Student: The surface this nanobody covers is largely helical, bordered by loops and a stretch of strand, on a peroxiredoxin family protein from Psychromonas.

The target sequence is: MMIKYINADHLQDLMEAKKTCILNIVAAWCTDCTEQAKNVHSFAHSFTEKGISVFQINVQDEKNLFISPLHQQLTCLFGGHGFPRTILIKQGKIVDADNIEVISKKQLAQLADKFKKQLNLD

The starting binder is: EVQLVESGGGLVQAGGSLRLSCVASGIDIKRHAFAWYRQPPGNERDWVATILGDNTKPADSVKGRFTVSRDNAKNTLYLQMNSLEPEDTATYYCWDLLHGIWGQGTLVTVSS

Co-folded model of the target and the binder:
């Protein structure tokens, strides 16, 4: 699998280390997230080949119930409600968090092109 | 043992400014997400702002007026409060989201 699930502690470590990566915020109950999962691995593969990790974090096991206050506040910090949310992080800074419900293979390919331009990758 | 100590509260007139401090010990503020909360008299605690690394998010009610920051060398979080209004009157708390640790709070009173 090209996408690695992380927990909230690992996400905090990535931000402290000023990593450049892509973060996909999902909820276990979210059907759009399940549909995205069919297409997201090819999206991740194109970044992993360029040395950019793609991480996924689950923030709610049940609808509208965050796993913890930390998960709730991380969700808020990284753009707020709307799942799946796909975020570009550059050197520990959130630079593009307005990608909600980018689900289809075509939509994810367009998002990958957008992120590669923002990262100066071609 | 993790401890958080808030200070800098006081009485201020509407339109004024205050800077609150939260000094942490037993934990490194650069590694973890922290939040400021406030508890108005007779009400529940409300979220004010969150910080993780170089990323901050204020609540809509204080956006543009409050700024959260940190000084890693002093292991201290700050809340800069500008354009204060009477509804900002509350006890302000910093909170270590990972360990669930609250400070003792510092009282801010905004007079009209």
């Amino acid at each position: 699998m090209m996408i690695k699930y992380i927990n909230a502690d690992h996400l905090q470590d990535l931000m402290e280390a000023k990593k450049t990566c892509i973060l996909n915020i999902v909820a276990a109950w979210c059907t759009d997230c399940t549909e995205q999962a069919k297409n997201v691995h090819s999206f991740a593969h194109s970044f992993t080949e360029k040395g950019i990790s793609v991480f996924q974090i689950n923030v709610q096991d049940e609808k509208n119930l965050f796993i913890s206050p930390l998960h709730q506040q991380l969700t808020c910090l990284f753009g707020g409600h709307g799942f799946p949310r796909t975020i570009l992080i550059k050197q520990g800074k959130i630079v593009d968090a307005d990608n909600i419900e980018v689900i289809s293979k075509k939509q994810l390919a367009q998002l990958a092109d957008k992120f590669k331009k923002q990262l100066n990758l071609d | 043992e993790v401890q958080l100590v808030e200070s800098g509260g006081g009485l201020v007139q509407a339109g004024g400014s205050l800077r609150l401090s939260c000094v942490a010990s037993g934990i490194d503020i650069k590694r973890h997400a922290f939040a400021w909360y406030r508890q108005p008299p007779g009400n529940e605690r409300d979220w004010v702002a969150t910080i993780l690394g170089d990323n901050t998010k204020p609540a809509d009610s204080v956006k543009g007026r409050f700024t959260v920051s940190r000084d890693n060398a002093k292991n201290t979080l700050y809340l800069q409060m500008n354009s204060l209004e009477p509804e900002d009157t509350a006890t302000y708390y910093c909170w270590d989201l990972l360990h669930g640790i609250w400070g003792q709070g510092t009282l801010v009173t905004v007079s009209s």

What meets what?

Tutor: Every structure here, and every gain, loss or tie, is computed rather than measured. Numbering runs sequentially along each chain, without an antibody scheme. The binder's CDR1 lies by the target's Gln12 and Glu16, CDR2 reaches from Met15 and Lys18 across Leu77 to Ile94, and CDR3 covers Pro69 and Leu70. Framework residues meet the target's Gln73 and Cys76.

Student: Is L98N something I'd regret ordering, binding-wise?

Tutor: No, it is predicted to improve binding. In CDR3, Leu98 rests against the target's Leu70, whereas Asn98 hydrogen-bonds to the target's Gln12. A polar partner seems to suit this spot, even though the binder's Arg31 loses its packing against Glu16 and its Arg70 comes near the like-charged Lys18. This design becomes the running best.

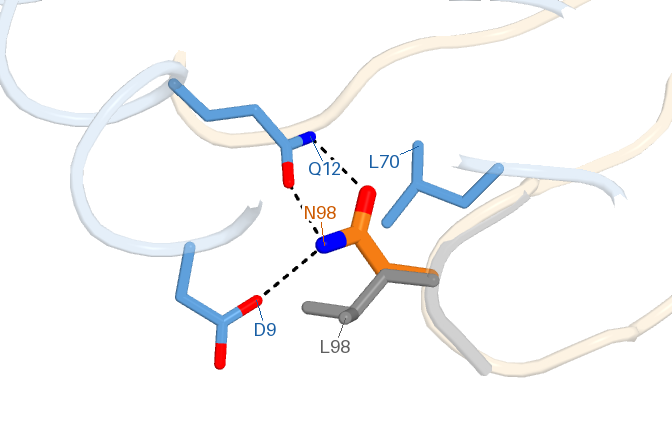
L98N beside the target's Asp9, Gln12 and Leu70, with the old side chain gray, the new one orange and target residues blue. Throughout, dashed lines are the polar contacts of just the one model drawn; some don't hold up in repeat predictions, and the text doesn't count them.

Student: Judge the R31G variant: does binding to the target drop?

Tutor: No, predicted binding climbs. Arg31, in CDR1, only grazes the target's Gln12 and Glu16, while Gly31 hydrogen-bonds to Glu16 through its backbone. The binder's Arg70 also leaves Lys18 and forms a salt bridge with Glu16. Removing the side chain probably lets the loop settle closer. R31G joins L98N in the running best.

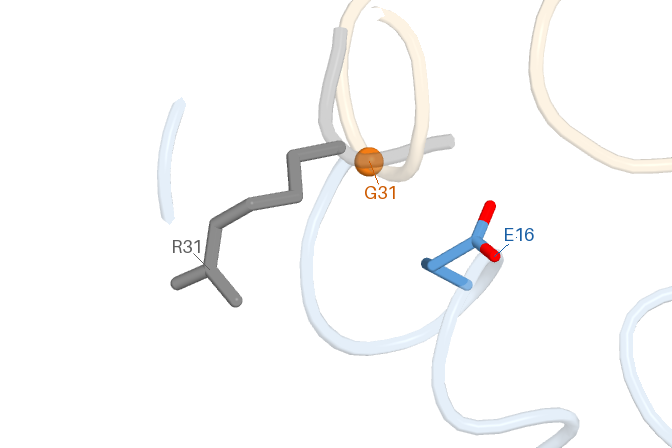
R31G with the target's Glu16.

Student: Does the G100E variant bind more tightly than the running best?

Tutor: No, about as tightly, by prediction. Gly100 in CDR3 has no lasting target contact. Glu100 touches the target's Pro69, but proline offers its charge no partner, which may be why nothing is gained. Gly100 stays.

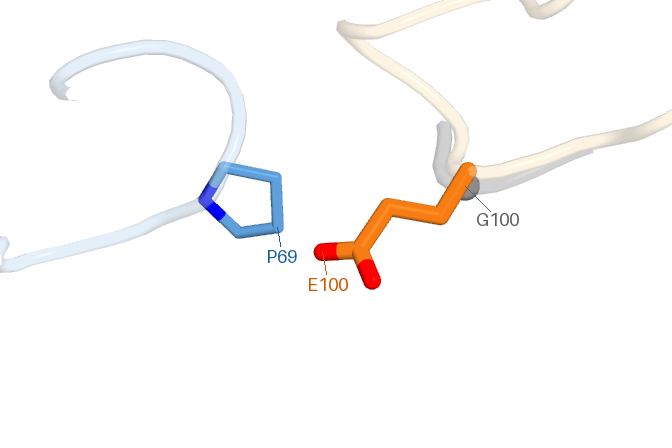
G100E with the target's Pro69.

Student: In deciding what to keep, should I expect L52E to bind worse than the running best?

Tutor: Yes, far worse in the prediction. Leu52 in CDR2 nestles against the target's Gln12, Met15 and Leu77. With glutamate, the binder cannot be placed reliably, so there are no new contacts to read. Burying a charge in this mostly greasy patch is probably costly.

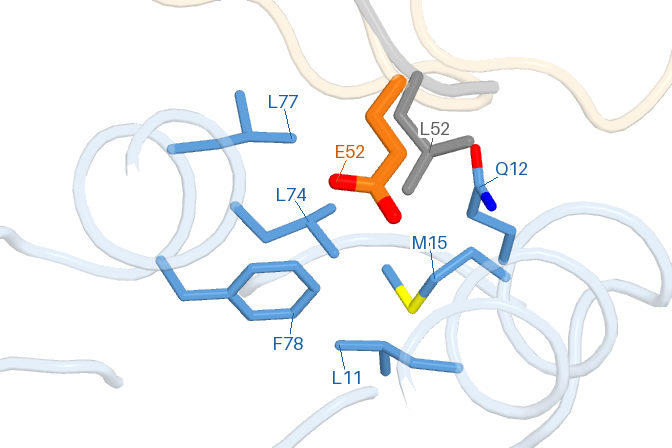
L52E laid onto the earlier design's pose, with the target's Leu11, Gln12, Met15, Leu74, Leu77 and Phe78.

Student: I'd welcome your opinion on whether G31L pushes affinity up or down.

Tutor: Down, as modelled. The backbone bond from Gly31 to the target's Glu16 disappears, Leu31 merely brushes Gln12, and the binder's Arg70 is again near Lys18. Like arginine, leucine seems to obstruct the close approach that glycine allows.

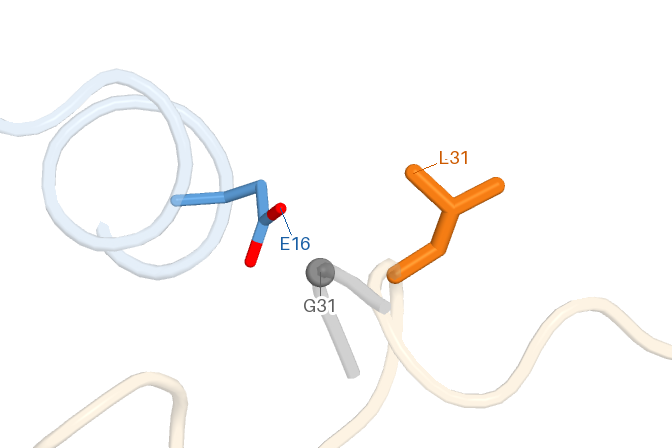
G31L with the target's Glu16.

Student: Would I regret ordering L52Y?

Tutor: Probably; predicted binding gets much worse. Leucine's contacts with the target's Gln12, Met15 and Leu77 give way to an uncertain binding arrangement. Tyrosine is uncharged, so charge cannot be the only hazard here. Its broad ring and hydroxyl may not fit where leucine does.

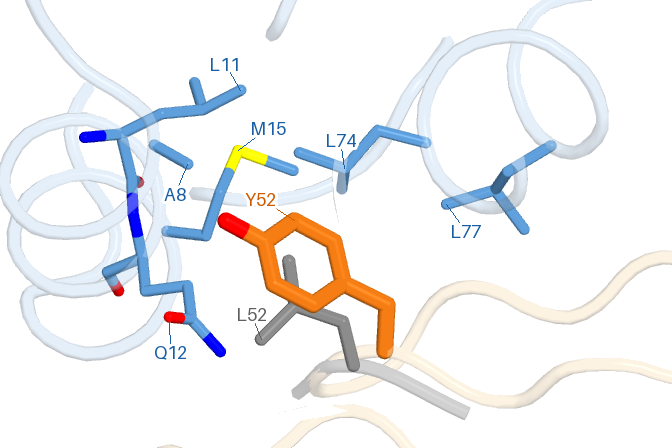
L52Y with the target's Ala8, Leu11, Gln12, Met15, Leu74 and Leu77.

Student: Judge N55A: does binding drop?

Tutor: Yes, it is predicted to drop sharply. Asn55 in CDR2 lies against the target's Leu77, Lys93 and Ile94 and hydrogen-bonds to the backbone of Gly92 and Ile94. Alanine still touches Leu77 and Ile94, but has no amide to make those bonds, the likely cause. The binder also loses Ala33's bond to Gln12 and Asp54's contact with Lys93.

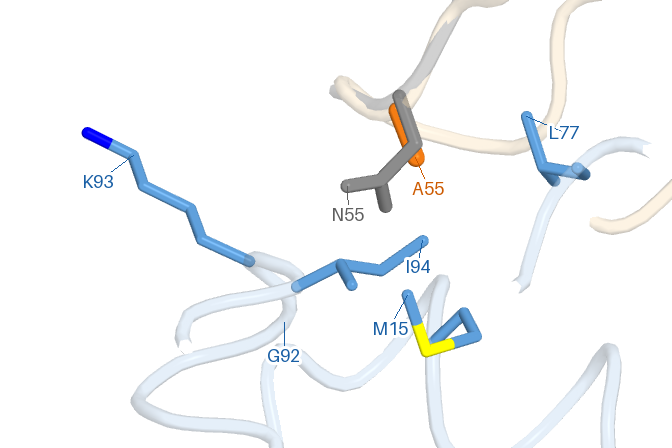
N55A with the target's Met15, Leu77, Gly92, Lys93 and Ile94.

Student: Does L52R+L97V bind more tightly than the running best?

Tutor: No, far less tightly, according to the prediction. Leu52 normally fills its patch by the target's Met15 and Leu77, while Leu97 in CDR3 covers Pro69, Leu70 and Gln73. This design has no dependable docking position. The earlier results at 52 make the long, charged arginine my suspect, but the pair alone cannot separate the replacements.

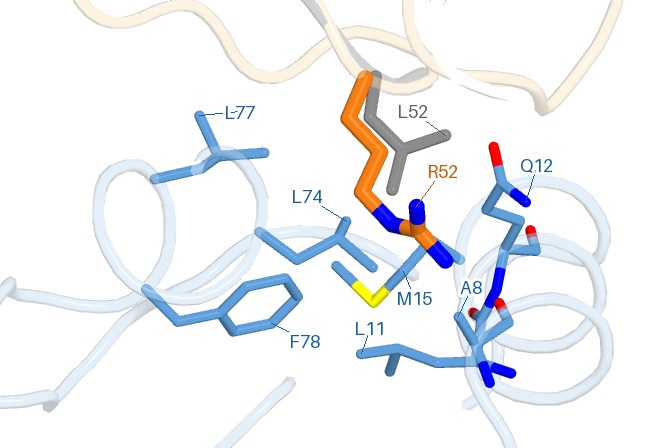
L52R laid onto the earlier design's pose, with the target's Ala8, Leu11, Gln12, Met15, Leu74, Leu77 and Phe78.

Student: Should K30Y bind worse than the running best?

Tutor: No, it is expected to bind about the same. Lys30 in CDR1 leans on the target's Glu16. Tyrosine keeps that contact and hydrogen-bonds to the Glu16 backbone, while the binder's Gly53 gains a backbone bond to Glu16. The contacts don't explain why these additions bring no benefit. Lys30 stays.

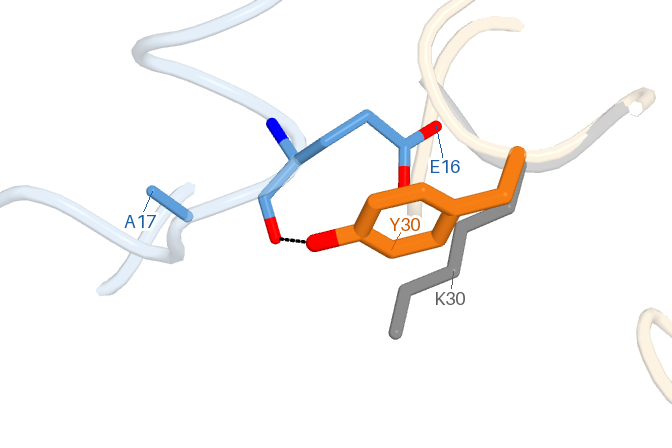
K30Y with the target's Glu16 and Ala17.

Student: Does A33V+G53L push affinity up or down?

Tutor: Neither direction, the prediction suggests. In CDR1, Val33 trades alanine's backbone bond to the target's Gln12 for packing against Gln12, Leu70 and Leu74. In CDR2, Leu53 reaches Met15 and Glu16, where glycine only skimmed Glu16. Meanwhile the binder's Gly31 switches its bond from Glu16 to Gln12, Asp54 loses its salt bridge to Lys18, and Lys57 leaves Cys76. Gains and losses may cancel, and neither replacement is kept.

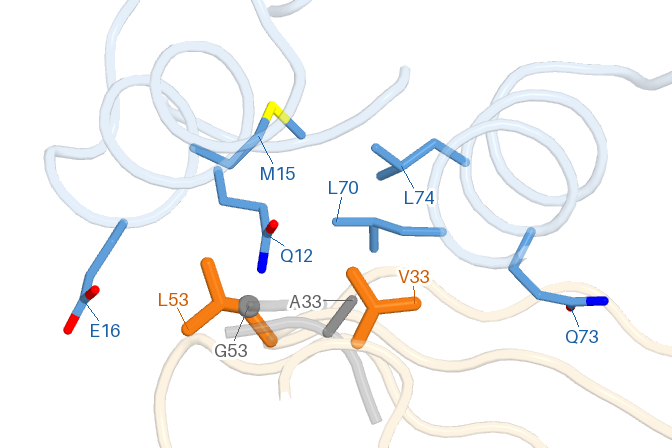
A33V+G53L with the target's Gln12, Met15, Glu16, Leu70, Gln73 and Leu74.

Student: Is G31A something I'd regret ordering?

Tutor: Probably; modelled binding gets worse. Ala31 makes only glancing contact with the target's Gln12 and Glu16, and glycine's backbone bond to Glu16 is gone. Even a methyl group appears unwelcome, perhaps for lack of room or because the loop needs glycine's flexibility.

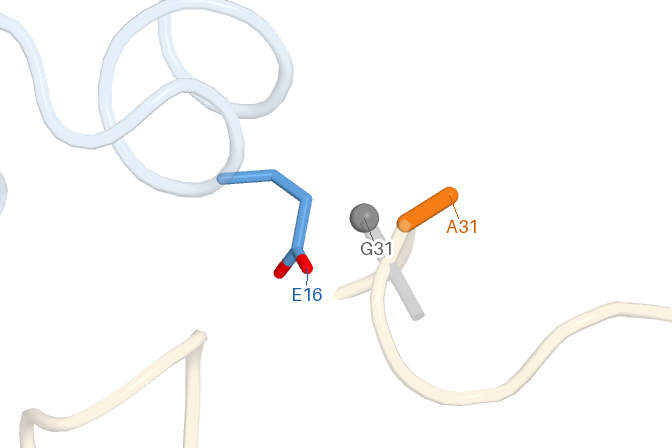
G31A with the target's Glu16.

Student: Judge the N55V variant: does binding fall?

Tutor: Yes, the computed fall is large. Valine touches the target's Leu77 and Ile94 but loses the bonds to the Gly92 and Ile94 backbone. The binder's Thr50 gains contact with Leu77, while Lys93 loses contact with positions 54 and 55. Valine is near asparagine in size, so together with alanine it points to the missing amide.

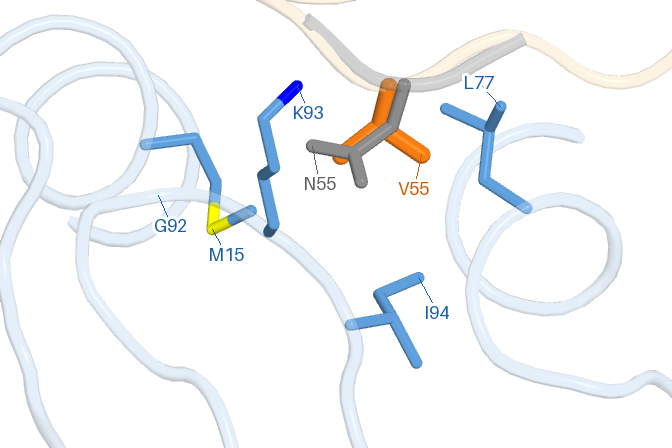
N55V with the target's Met15, Leu77, Gly92, Lys93 and Ile94.

Student: Does D54E bind more tightly than the running best?

Tutor: No, just as tightly, as computed. Either acid at this CDR2 position forms a salt bridge with the target's Lys18 and rests against Lys93. Flexible lysines can presumably accommodate the extra length. Asp54 stays.

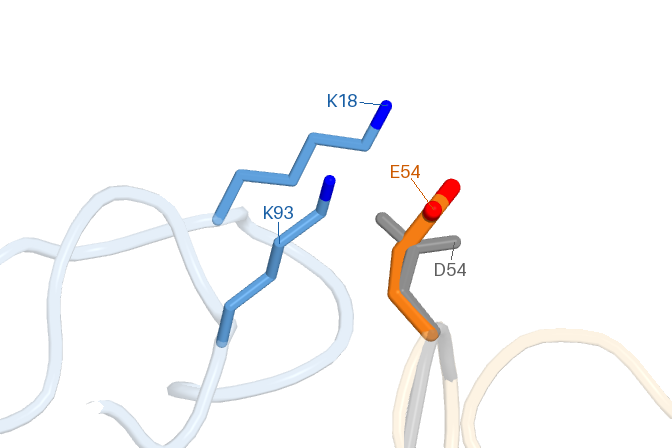
D54E with the target's Lys18 and Lys93.

Student: Should I expect A33D to bind worse than the running best?

Tutor: Yes, much worse by prediction. Ala33 bonds through its backbone to the target's Gln12, but with aspartate no trustworthy complex emerges. Valine here reached the target's Leu70 and Leu74, so I infer that the carboxylate would face leucines, which cannot make up for the water it sheds.

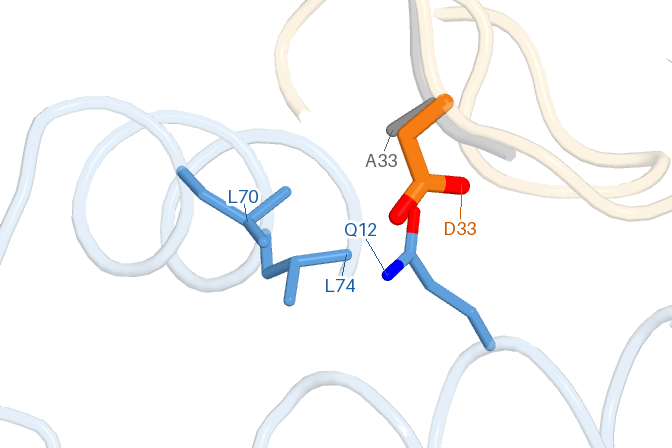
A33D laid onto the earlier design's pose, with the target's Gln12, Leu70 and Leu74.

Student: What is your opinion of T56M: affinity up or down?

Tutor: Neither, in the prediction. Thr56 in CDR2 only skims the target's Leu77, and methionine does the same. A longer greasy side chain presumably earns little unless it gets buried. Thr56 stays.

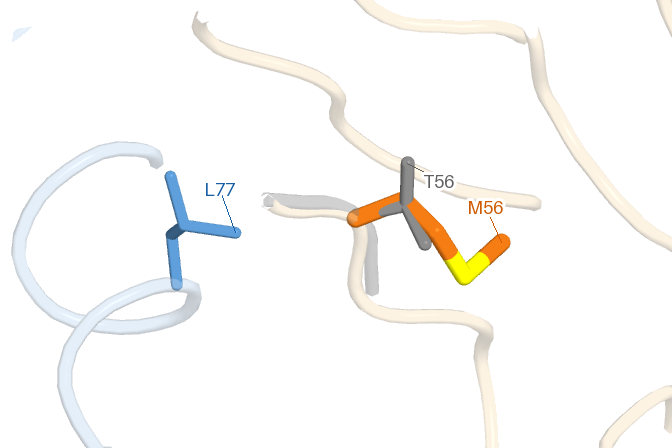
T56M with the target's Leu77.

Student: Would I regret ordering T50W?

Tutor: Probably; predicted binding is far worse. Thr50 in CDR2 hydrogen-bonds to the target's Gln73, whereas tryptophan just presses against it. The binder's Trp47 also loses its bond to Gln73, and Trp95 and Leu97 come off Pro69. The bulky ring seems to disturb the whole neighbourhood.

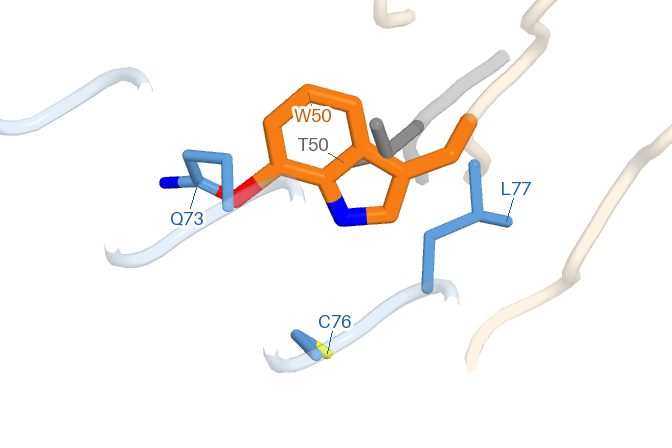
T50W with the target's Gln73, Cys76 and Leu77.

Student: Judge T56S: does binding drop?

Tutor: No, predicted binding holds steady. Serine, like threonine, has only faint contact with the target's Leu77. With smaller and larger side chains both tolerated, this position looks peripheral. The running best is unchanged.

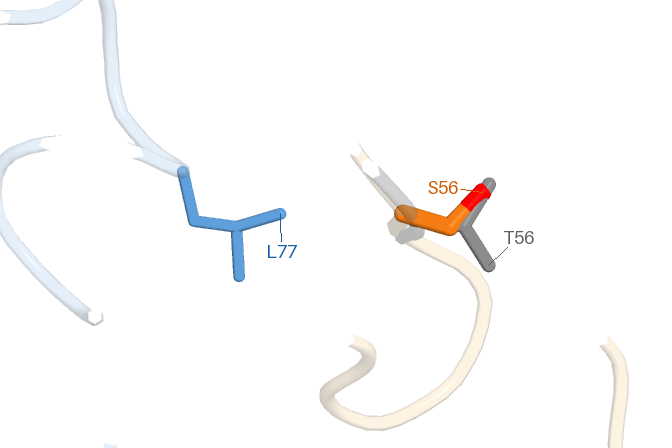
T56S with the target's Leu77.

Student: Does L97V alone bind more tightly than the running best?

Tutor: No, it is predicted to bind about as tightly. Valine keeps leucine's contacts with the target's Leu70 and Gln73 but gives up Pro69. The binder's Thr50 and Trp95 now lean on Gln73 and its Asn98 on Leu70, while Trp47 loses its bond to Gln73. Leu97 stays, and this tie points to arginine as the trouble in L52R+L97V.

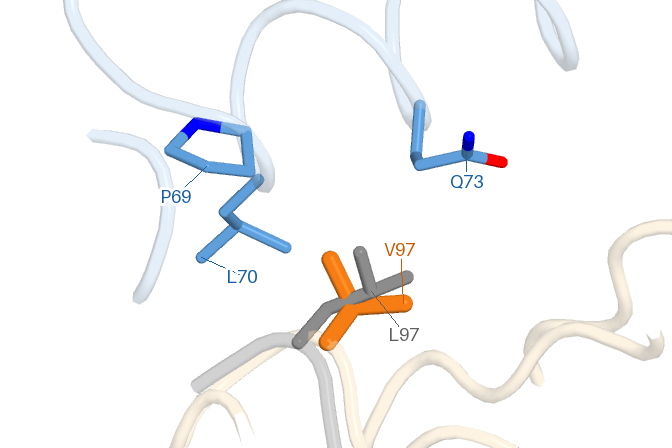
L97V with the target's Pro69, Leu70 and Gln73.

Student: Should A33L+L97G bind worse than the running best?

Tutor: No, it is predicted to bind better. Leu33 keeps the backbone bond to the target's Gln12 and adds packing against Leu70, Gln73 and Leu74. Gly97 gives up leucine's contacts except for a light touch on Leu70. The binder's Trp95 gains contact with Gln73, and Asn98 loses its bond to Gln12. CDR1 may be taking over space that CDR3 vacates, but neither replacement appears alone, so the credit belongs to the pair. Both are carried forward.

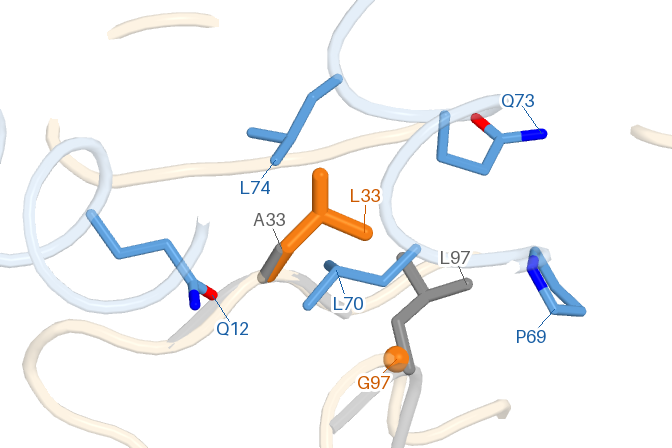
A33L+L97G with the target's Gln12, Pro69, Leu70, Gln73 and Leu74.

Student: Which design is the best overall?

Tutor: The one carrying R31G+A33L+L97G+L98N. It is predicted to bind far better than the start, with a confidently modelled interface.

Its sequence is: EVQLVESGGGLVQAGGSLRLSCVASGIDIKGHLFAWYRQPPGNERDWVATILGDNTKPADSVKGRFTVSRDNAKNTLYLQMNSLEPEDTATYYCWDGNHGIWGQGTLVTVSS

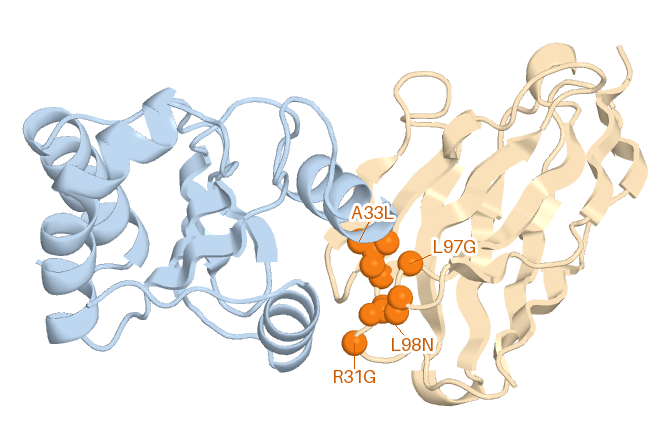
The whole final complex, with the target pale blue, the binder pale orange and side chains that differ from the start as orange spheres.

Student: So what does this target want from a binder?

Tutor: The predictions favor well-fitted aliphatic side chains over its hydrophobic patch. That means leucine at binder position 52, against the target's Met15 and Leu77, and leucine at 33, paired with glycine at 97, against Leu70 and Leu74.

Around that patch, they favor precise polar contacts. The binder's Asn55 bonds to the backbone of the target's Gly92 and Ile94, and its small Thr50 and framework Tyr37 bond to Gln73. Glycine at 31 allows a backbone bond to the target's Glu16, which also pairs with the binder's Arg70. Either acid at 54 serves the target's Lys18, and asparagine at 98 finds a polar partner, the target's Asp9 in the final design. Binder positions 30, 56 and 100 look tolerant, with no benefit from the replacements tried.

The predictions argue against charge or a large ring at binder position 52, an acid at 33, great bulk at 50, a side chain at 31, and losing the amide at 55.